Target, a helix-turn-helix transcriptional regulator from Flavobacteriaceae (possibly one domain of it): MGRLDKDDIILNQKIALRLRKLREEIEPIQAKFAKKNHIDRQILSRWENSNNKRGVSIHTIRRFCKLINISLTDFFDDELFR
Starting binder, an antibody Fv made of a VH and a VL: VH: EVQLVESGGGLVQPGGSLRLSCAASGFTIKDYYMSWVRQAPGKGLEWVSVISFSGSATYADSVKGRFTISRHNSKNTLYLQMNSLRAEDTAVYYCARGPNFFNVWGQGTTVTVSS VL: DIVMTQSPSFLSASVGDRVTITCRASQGIDDDLAWYQQKPGKAPKLLIYAASYLQSGVPSRFSGSGSGTEFTLTISSLQPEDFATYYCQQYYQGYPLTFGQGTKLEIK

Folding the sequences together gives this model.
Amino acid sequence: MGRLDKDDIILNQKIALRLRKLREEIEPIQAKFAKKNHIDRQILSRWENSNNKRGVSIHTIRRFCKLINISLTDFFDDELFR
Amino acid sequence: EVQLVESGGGLVQPGGSLRLSCAASGFTIKDYYMSWVRQAPGKGLEWVSVISFSGSATYADSVKGRFTISRHNSKNTLYLQMNSLRAEDTAVYYCARGPNFFNVWGQGTTVTVSS
Amino acid sequence: DIVMTQSPSFLSASVGDRVTITCRASQGIDDDLAWYQQKPGKAPKLLIYAASYLQSGVPSRFSGSGSGTEFTLTISSLQPEDFATYYCQQYYQGYPLTFGQGTKLEIK
């Protein structure tokens, strides 16, 4: 399958929302979080964009989890994914 | 409605132990950094401890080795085990949500360490 | 540890006054500073974070400024409900978090 189906797009949007939720708990100011963690602000903004149907790779999710010291299991253990 | 409610304070002799509880409602405690902050009578605020998403804990030097922060995710409750208590541990103990600064606080529970 | 020193420790003012409280850090802390208000028998209430960002629900008469080592909290027109103790708190590069000793603001 070369295209994302509707469920794939919805999952990508939920992942973006989860990323934003976790980042906001640590640091509500996105630019400040990016600076402190040495991430390009525009890249972080794209990761958190729930309107972006493409989403992020599993490797990006893993890097984010490592950055904030949580597991992949903890990332997906949220009401968004149930 | 987001709420934190502390309990378990009381009067204890030096060298004694207490366990404080902080019941959380309106949010899932495992998704947040949680802290304890204390205030001695007539004094300012002192950060005591924090527990991260992963369960990693950090302590103020004044309590390191004597206090243990923990949580029970299914009970949605944060704990502070306080051992080898000293007179200078006398304070109101607040639980608070956040790693860096705190917009959600409990009302506090009073610990008095006195002979 | 980063020592936070507030001045004044005690301030007497009238309703309608403009009030300024200063907080000094023992080293540079960028803008990693929060301000709290505390009334007797109550938990602290967050007013300001990141030195100048107003917490949701806090009246606009409160403002914060500063970076590096010197910070101010300003109340532009003091109201009766603003009589309280005010604390600054740094969160620069992790733990420990440290608070200023407090500034008690009372009615003249």

Residues are numbered sequentially along each chain as shown, so these are not standard antibody numbers. Proteins of the target's family typically bind DNA.

The site on the target mixes helices and loops, and three kinds of surface sit close together. There is a greasy part (Leu22, Ile26, Pro28, Ile29, Ile68, Ile70), an acidic part (Glu25, Glu27, Asp74, Asp77, Asp78, Glu79) and a basic part (Arg18, Lys21, Lys32, Lys36). In the starting model, the VH covers the first two with all three of its CDRs, while the VL sits over Pro28, Ile29 and the two lysines at 32 and 36.

Nothing here comes from the lab: the structures are computed, and so is every effect, judged by how well a structure prediction model rates the interface. Each mutant is compared with the reference, meaning the best design so far, which at first is the starting design.

### Mutant 1: VH F53P

This mutant carries a single mutation in CDR-H2, F53P, and the modelled interaction gets much weaker. The reference stays as it is. In the reference, VH Phe53 packs on target Glu25, Ile26, Ile68 and Ile70. The mutant's complex is not predicted with confidence, so its new contacts can't be read. A likely reason for the drop is that proline is smaller than phenylalanine and has no aromatic ring to cover those isoleucines.

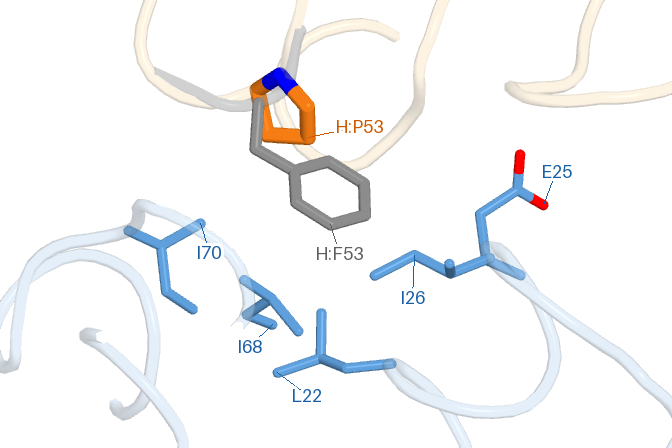
Close-up of VH F53P laid onto the earlier design's pose, with the old side chain in gray, the new one in orange and target residues Leu22, Glu25, Ile26, Ile68 and Ile70 in blue. These views use one predicted model apiece and draw its polar contacts as dashes; the text counts only contacts that most of the models share.

### Mutant 2: VH S52N and F53P

Here F53P returns with a neighbouring CDR-H2 mutation, S52N, and the pair scores above the reference. Both mutations are carried forward. VH Ser52 has no steady contact with the target, whereas Asn52 hydrogen-bonds to the backbone of target Asn69. Pro53 keeps only the packing on Ile70. Elsewhere, VH Asp31 gains a salt bridge with target Arg82, though it also comes near the like-charged Glu79. Since F53P alone does badly, S52N makes the difference in this pairing, plausibly because its polar side chain can hold the loop at Asn69.

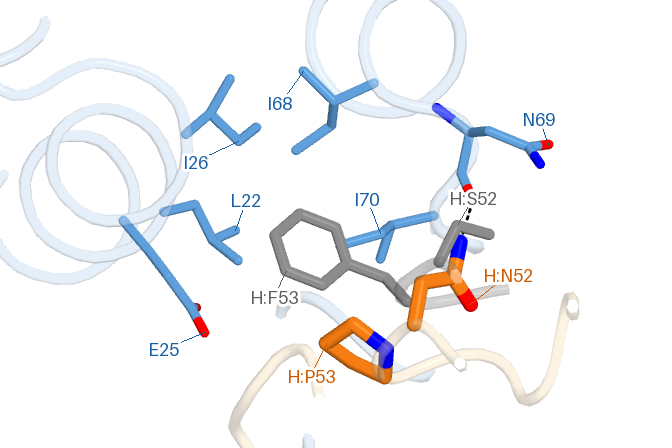
Close-up of VH S52N and F53P, with target residues Leu22, Glu25, Ile26, Ile68, Asn69 and Ile70.

### Mutant 3: VL D32E, Y49E and Y53I

Three VL mutations are made together: D32E in CDR-L1, Y49E in the framework and Y53I in CDR-L2. Predicted affinity decreases sharply, and the reference is kept. In it, VL Asp32 forms salt bridges with target Lys32 and Lys36, Tyr49 packs on Pro28 and Ile29, and Tyr53 packs on Ile29. No reliable pose is available for the mutant. Glu49 looks like a poor fit, since it puts a charge where an aromatic ring had covered proline and isoleucine, but the three mutations can't be separated.

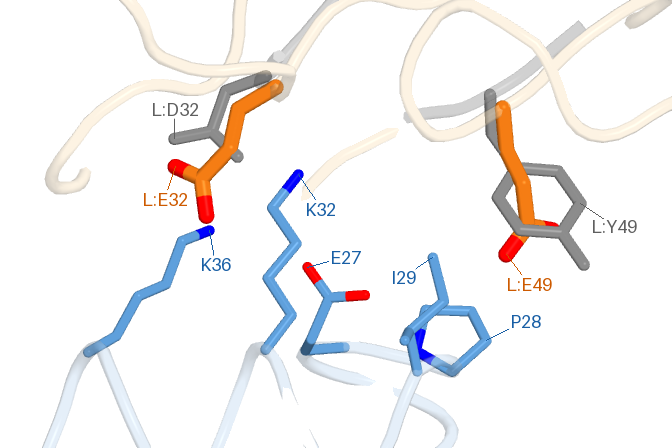
Close-up of VL D32E and Y49E laid onto the earlier design's pose, with target residues Glu27, Pro28, Ile29, Lys32 and Lys36.

### Mutant 4: VH Y33F with VL A50V and Y91P

This one joins Y33F in CDR-H1 to A50V in CDR-L2 and Y91P in CDR-L3. The predicted effect is strongly negative, so none of them is kept. VH Tyr33 is well used in the reference: its backbone hydrogen-bonds to target Glu25, its ring packs on Glu25, Ile26 and Ile70, and its side chain hydrogen-bonds to the backbone of Ile68. VL Ala50 and Tyr91 make only marginal contact with the target. Phenylalanine can't make tyrosine's side-chain hydrogen bond, yet the contacts alone don't show which mutation causes so large a drop.

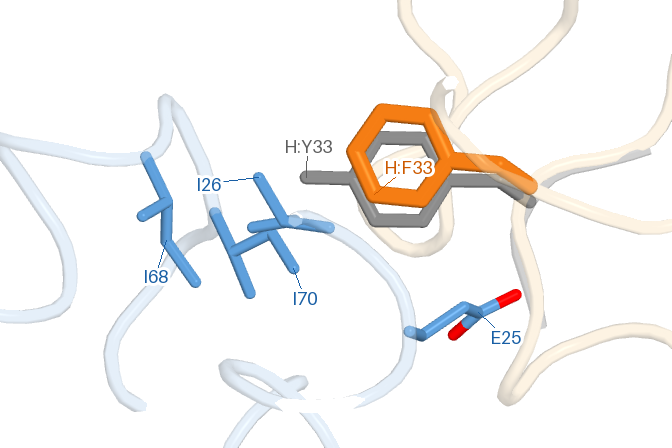
Close-up of VH Y33F laid onto the earlier design's pose, with target residues Glu25, Ile26, Ile68 and Ile70.

### Mutant 5: VH Y32R with VL Y49S

Y32R in CDR-H1 is combined with Y49S in the VL framework, and the mutant scores far below the reference, which stands. VH Tyr32 packs on target Lys21 and Glu25, and VL Tyr49 again covers Pro28 and Ile29. The model gives no trustworthy pose for the mutant. Serine is probably too small and polar to replace the tyrosine ring on that greasy patch. How much Y32R adds to the loss is unclear.

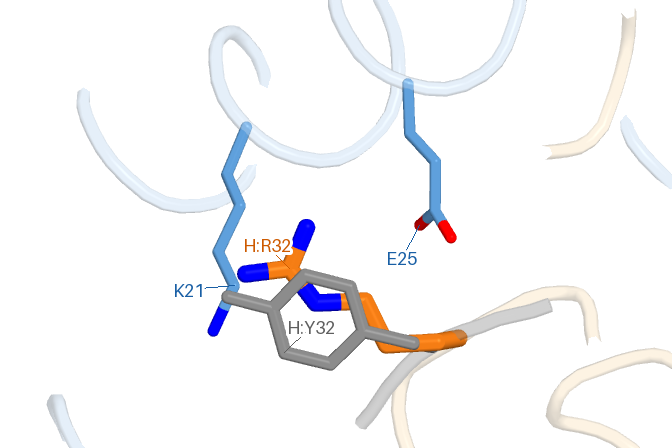
Close-up of VH Y32R laid onto the earlier design's pose, with target residues Lys21 and Glu25.

### Mutant 6: VH Y33F and R97K with VL Y53W

Y33F comes back, now with R97K in CDR-H3 and Y53W in CDR-L2. The combination is predicted to weaken binding by a large margin, and the reference doesn't change. VH Arg97 has only a glancing contact with target Glu25, and lysine keeps its positive charge. VL Tyr53 packs on Ile29, and tryptophan is also aromatic, only larger. Nothing in these contacts accounts for the size of the loss, and the mutant's own pose is too uncertain to help.

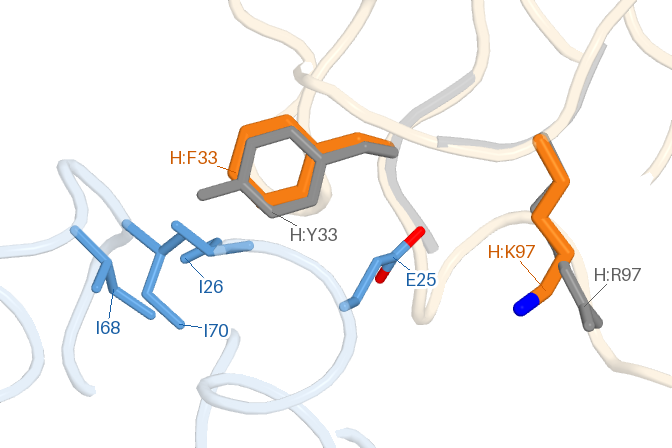
Close-up of VH Y33F and R97K, with target residues Glu25, Ile26, Ile68 and Ile70.

### Mutant 7: VH N52F

N52F is the only mutation here, in CDR-H2, and it makes the modelled interaction much weaker. Asn52 therefore stays in the reference, where its side chain hydrogen-bonds to the backbone of target Asn69. Phenylalanine has no polar group to make that bond and is much bulkier, which probably explains the result. With no other mutation present, the loss belongs to N52F itself.

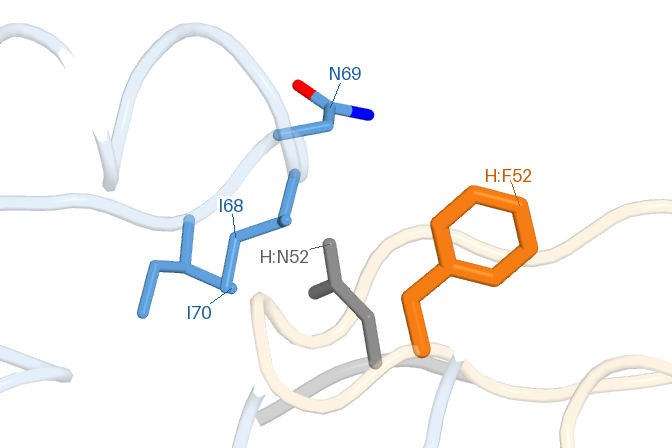
Close-up of VH N52F, with target residues Ile68, Asn69 and Ile70.

### Mutant 8: VH D31S, Y33F and S56N

Three VH mutations come together, D31S and Y33F in CDR-H1 and S56N in CDR-H2, and predicted affinity increases. All three join the reference. VH Asp31 had salt bridges with target Lys21 and Arg82, but it also sat near the like-charged Asp78 and Glu79. Ser31 instead hydrogen-bonds to Asp78, and its backbone does so to Arg18. Phe33 keeps the backbone hydrogen bond to Glu25 and the packing on Glu25 and Ile26, while losing the contacts with Ile68 and Ile70. Asn56 hydrogen-bonds to the backbone of Asn69, where Ser56 had bonded to the same residue. Relief of charge repulsion at position 31 may contribute, but the gain can't be divided among the three.

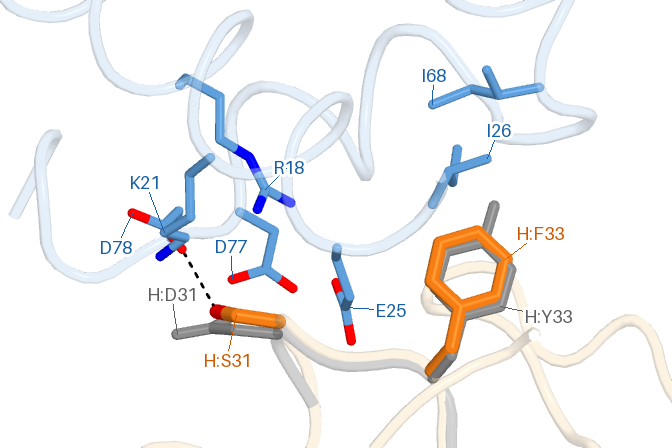
Close-up of VH D31S and Y33F, with target residues Arg18, Lys21, Glu25, Ile26, Ile68, Asp77 and Asp78.

### Mutant 9: VH N52W and G98Q with VL D31E

N52W in CDR-H2, G98Q in CDR-H3 and D31E in CDR-L1 are tested as a set, and the set scores far below the reference, which is retained. VH Asn52 again provides the hydrogen bond to the backbone of target Asn69. VH Gly98 only brushes Glu25, and VL Asp31 holds Lys32 through a salt bridge and a backbone hydrogen bond. The mutant has no dependable pose. Tryptophan's bulk at position 52 is a reasonable suspect, as a large aromatic there already fails alone, but the other two mutations may also matter.

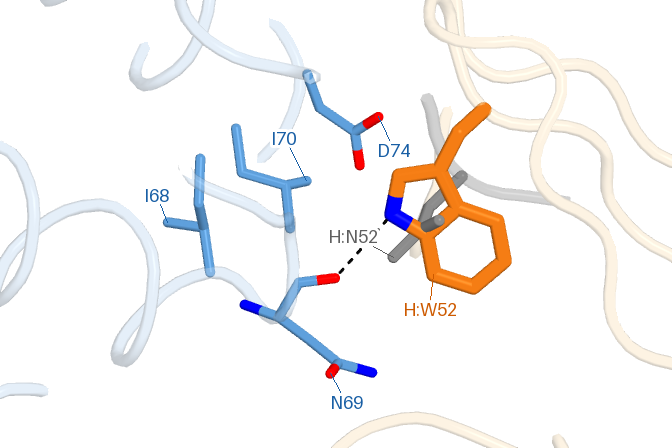
Close-up of VH N52W, with target residues Ile68, Asn69, Ile70 and Asp74.

### Mutant 10: VH P53L with VL Y49Q

P53L in CDR-H2 is paired with Y49Q in the VL framework. The predicted effect is negative, and large, so the reference keeps Pro53 and Tyr49. VH Leu53 actually touches more of the greasy surface, packing on target Leu22 as well as Ile70. Meanwhile VL Gln49 holds on to Pro28 but loses Ile29, VH Ser54 loses its packing on Ile70, and VH Asn56 loses its hydrogen bond to Asn69. Swapping an aromatic ring for a polar chain at VL 49 probably hurts, though P53L could share the blame.

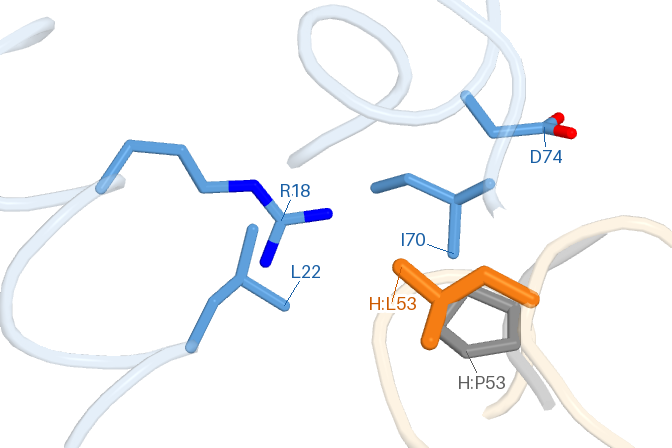
Close-up of VH P53L, with target residues Arg18, Leu22, Ile70 and Asp74.

### Mutant 11: VH K30V with VL Y53S

K30V in CDR-H1 and Y53S in CDR-L2 together are predicted to weaken binding greatly, and neither is kept. VH Lys30 forms salt bridges with target Asp74 and Asp77 and packs on Asp77, but Val30 hardly meets Asp77 at all. On the VL side, Ser53 has only a trace of tyrosine's packing on Ile29. The hydrogen bond from VH Asn56 to Asn69 disappears too. An uncharged valine can't pair with two aspartates, which likely explains part of the loss.

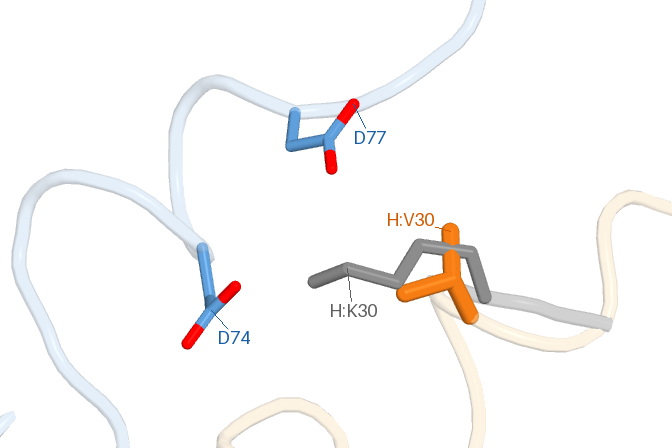
Close-up of VH K30V, with target residues Asp74 and Asp77.

### Mutant 12: VH S31D, P53F and N56S

S31D in CDR-H1, with P53F and N56S in CDR-H2, puts the starting residues back at three positions while Asn52 and Phe33 remain. The modelled interaction becomes much weaker, and the reference is unchanged. VH Phe53 packs widely, on target Leu22, Glu25, Ile26, Ile68 and Ile70, and Asp31 forms salt bridges with Arg18 and Lys21. Against that, Asp31 sits near the like-charged Asp78, Ser56 has no steady contact, and Lys30 loses its salt bridge with Asp74. Charge repulsion may play a part. In any case, the broader greasy contact doesn't rescue this combination.

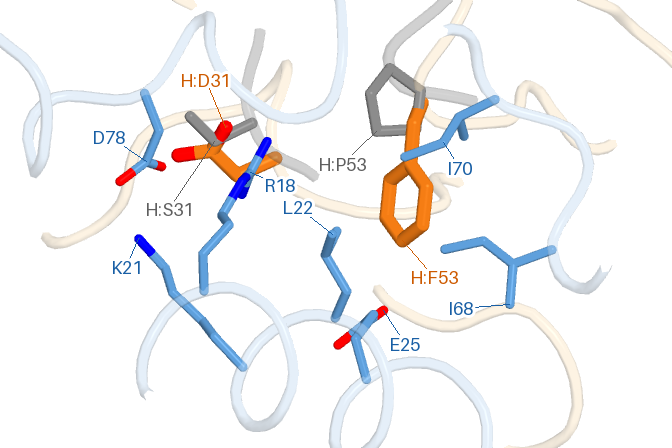
Close-up of VH S31D and P53F, with target residues Arg18, Lys21, Leu22, Glu25, Ile68, Ile70 and Asp78.

### Mutant 13: VH F101L

With just one mutation, F101L in CDR-H3, this mutant scores above the reference, and Leu101 is carried forward. VH Phe101 packs on target Pro28, and so does Leu101. Both side chains are hydrophobic, which suits proline, but the listed contact is the same before and after, so it doesn't explain the improvement.

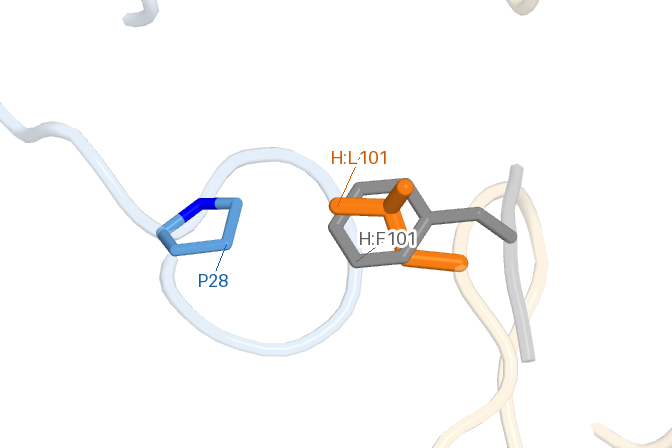
Close-up of VH F101L, with target residue Pro28.

### Mutant 14: VH Y32F and S54R with VL D32E

Y32F in CDR-H1, S54R in CDR-H2 and D32E in CDR-L1 are combined, and predicted affinity decreases a great deal. The reference holds. There, VH Tyr32 packs on target Glu25, and VL Asp32 pairs with Lys32 and Lys36. VH Ser54 is busy for its size: it packs on Ile70 and hydrogen-bonds to Asp74 and to the backbone of Ser71. Arginine could in principle pair with Asp74, but it is far larger than serine and may not fit there. The pose is too uncertain to check, and no single mutation can be blamed.

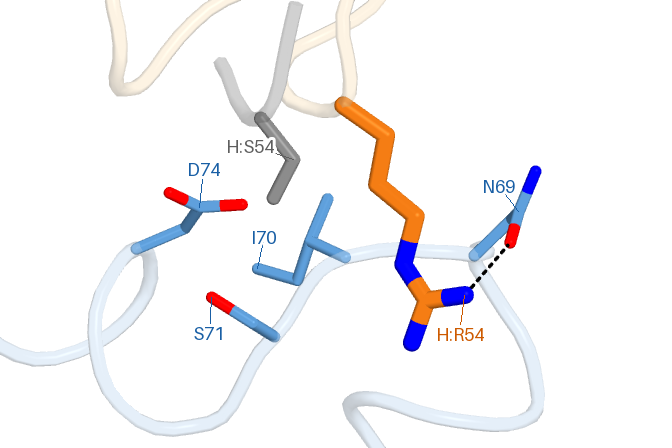
Close-up of VH S54R, with target residues Asn69, Ile70, Ser71 and Asp74.

### Mutant 15: VH Y32R with VL D32A

Y32R is tried again in CDR-H1, this time with D32A in CDR-L1, and the mutant falls far below the reference. Neither mutation is adopted. VH Arg32 still packs on target Glu25 and even adds a salt bridge with it. VL Ala32, by contrast, has no steady contact, so the salt bridges from Asp32 to Lys32 and Lys36 are gone. Losing that negative charge opposite two lysines is the likelier cause, although Y32R isn't cleared.

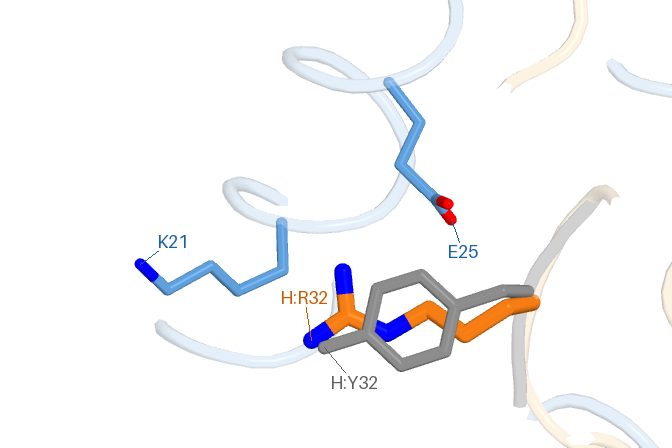
Close-up of VH Y32R, with target residues Lys21 and Glu25.

### The final design

The best design overall is the one reached with F101L. It differs from the start by D31S, Y33F, S52N, F53P, S56N and F101L, all in the VH, and it is predicted to bind far better than the starting design, with a confidently modelled interface.

Final binder, VH and VL: VH: EVQLVESGGGLVQPGGSLRLSCAASGFTIKSYFMSWVRQAPGKGLEWVSVINPSGNATYADSVKGRFTISRHNSKNTLYLQMNSLRAEDTAVYYCARGPNLFNVWGQGTTVTVSS VL: DIVMTQSPSFLSASVGDRVTITCRASQGIDDDLAWYQQKPGKAPKLLIYAASYLQSGVPSRFSGSGSGTEFTLTISSLQPEDFATYYCQQYYQGYPLTFGQGTKLEIK

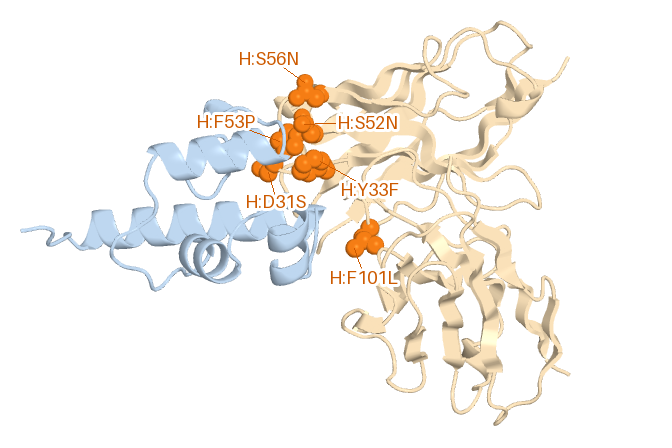
The whole final complex, with the target in pale blue, the binder in pale orange and the side chains that differ from the start as orange spheres.

### What this target wants from a binder

The predictions favor a small polar side chain at VH 52 that can hydrogen-bond to the backbone of target Asn69. Asparagine does this, and phenylalanine fails there on its own. Next to it, proline at VH 53 works only once Asn52 is present; leucine and phenylalanine give more greasy contact, but both appear in losing combinations. Serine at VH 54 and asparagine at VH 56 fit the surrounding polar contacts, with less certainty because their alternatives were tested in groups.

Near the target's acidic residues, the predictions favor lysine at VH 30, facing Asp74 and Asp77, and a neutral serine rather than aspartate at VH 31, close to Asp78. Tyrosine at VH 32 is the safer choice over Glu25. Phenylalanine at VH 33 is acceptable in the right background, having appeared in both losing and winning mutants. At VH 101, leucine is favored over phenylalanine against Pro28, for reasons the contacts don't reveal.

On the VL, the pattern is aspartate at 31 and 32 facing Lys32 and Lys36, and tyrosine at 49 and 53 over Pro28 and Ile29. Every mutant that alters one of these loses heavily, though always alongside other mutations. What to avoid, then, is bulk at VH 52, negative charge beside Asp78, loss of the charges that face the lysines and aspartates, and small, polar or charged replacements for the VL tyrosine at 49. More contact is not a goal in itself, since several mutants gain some and are still predicted to bind worse.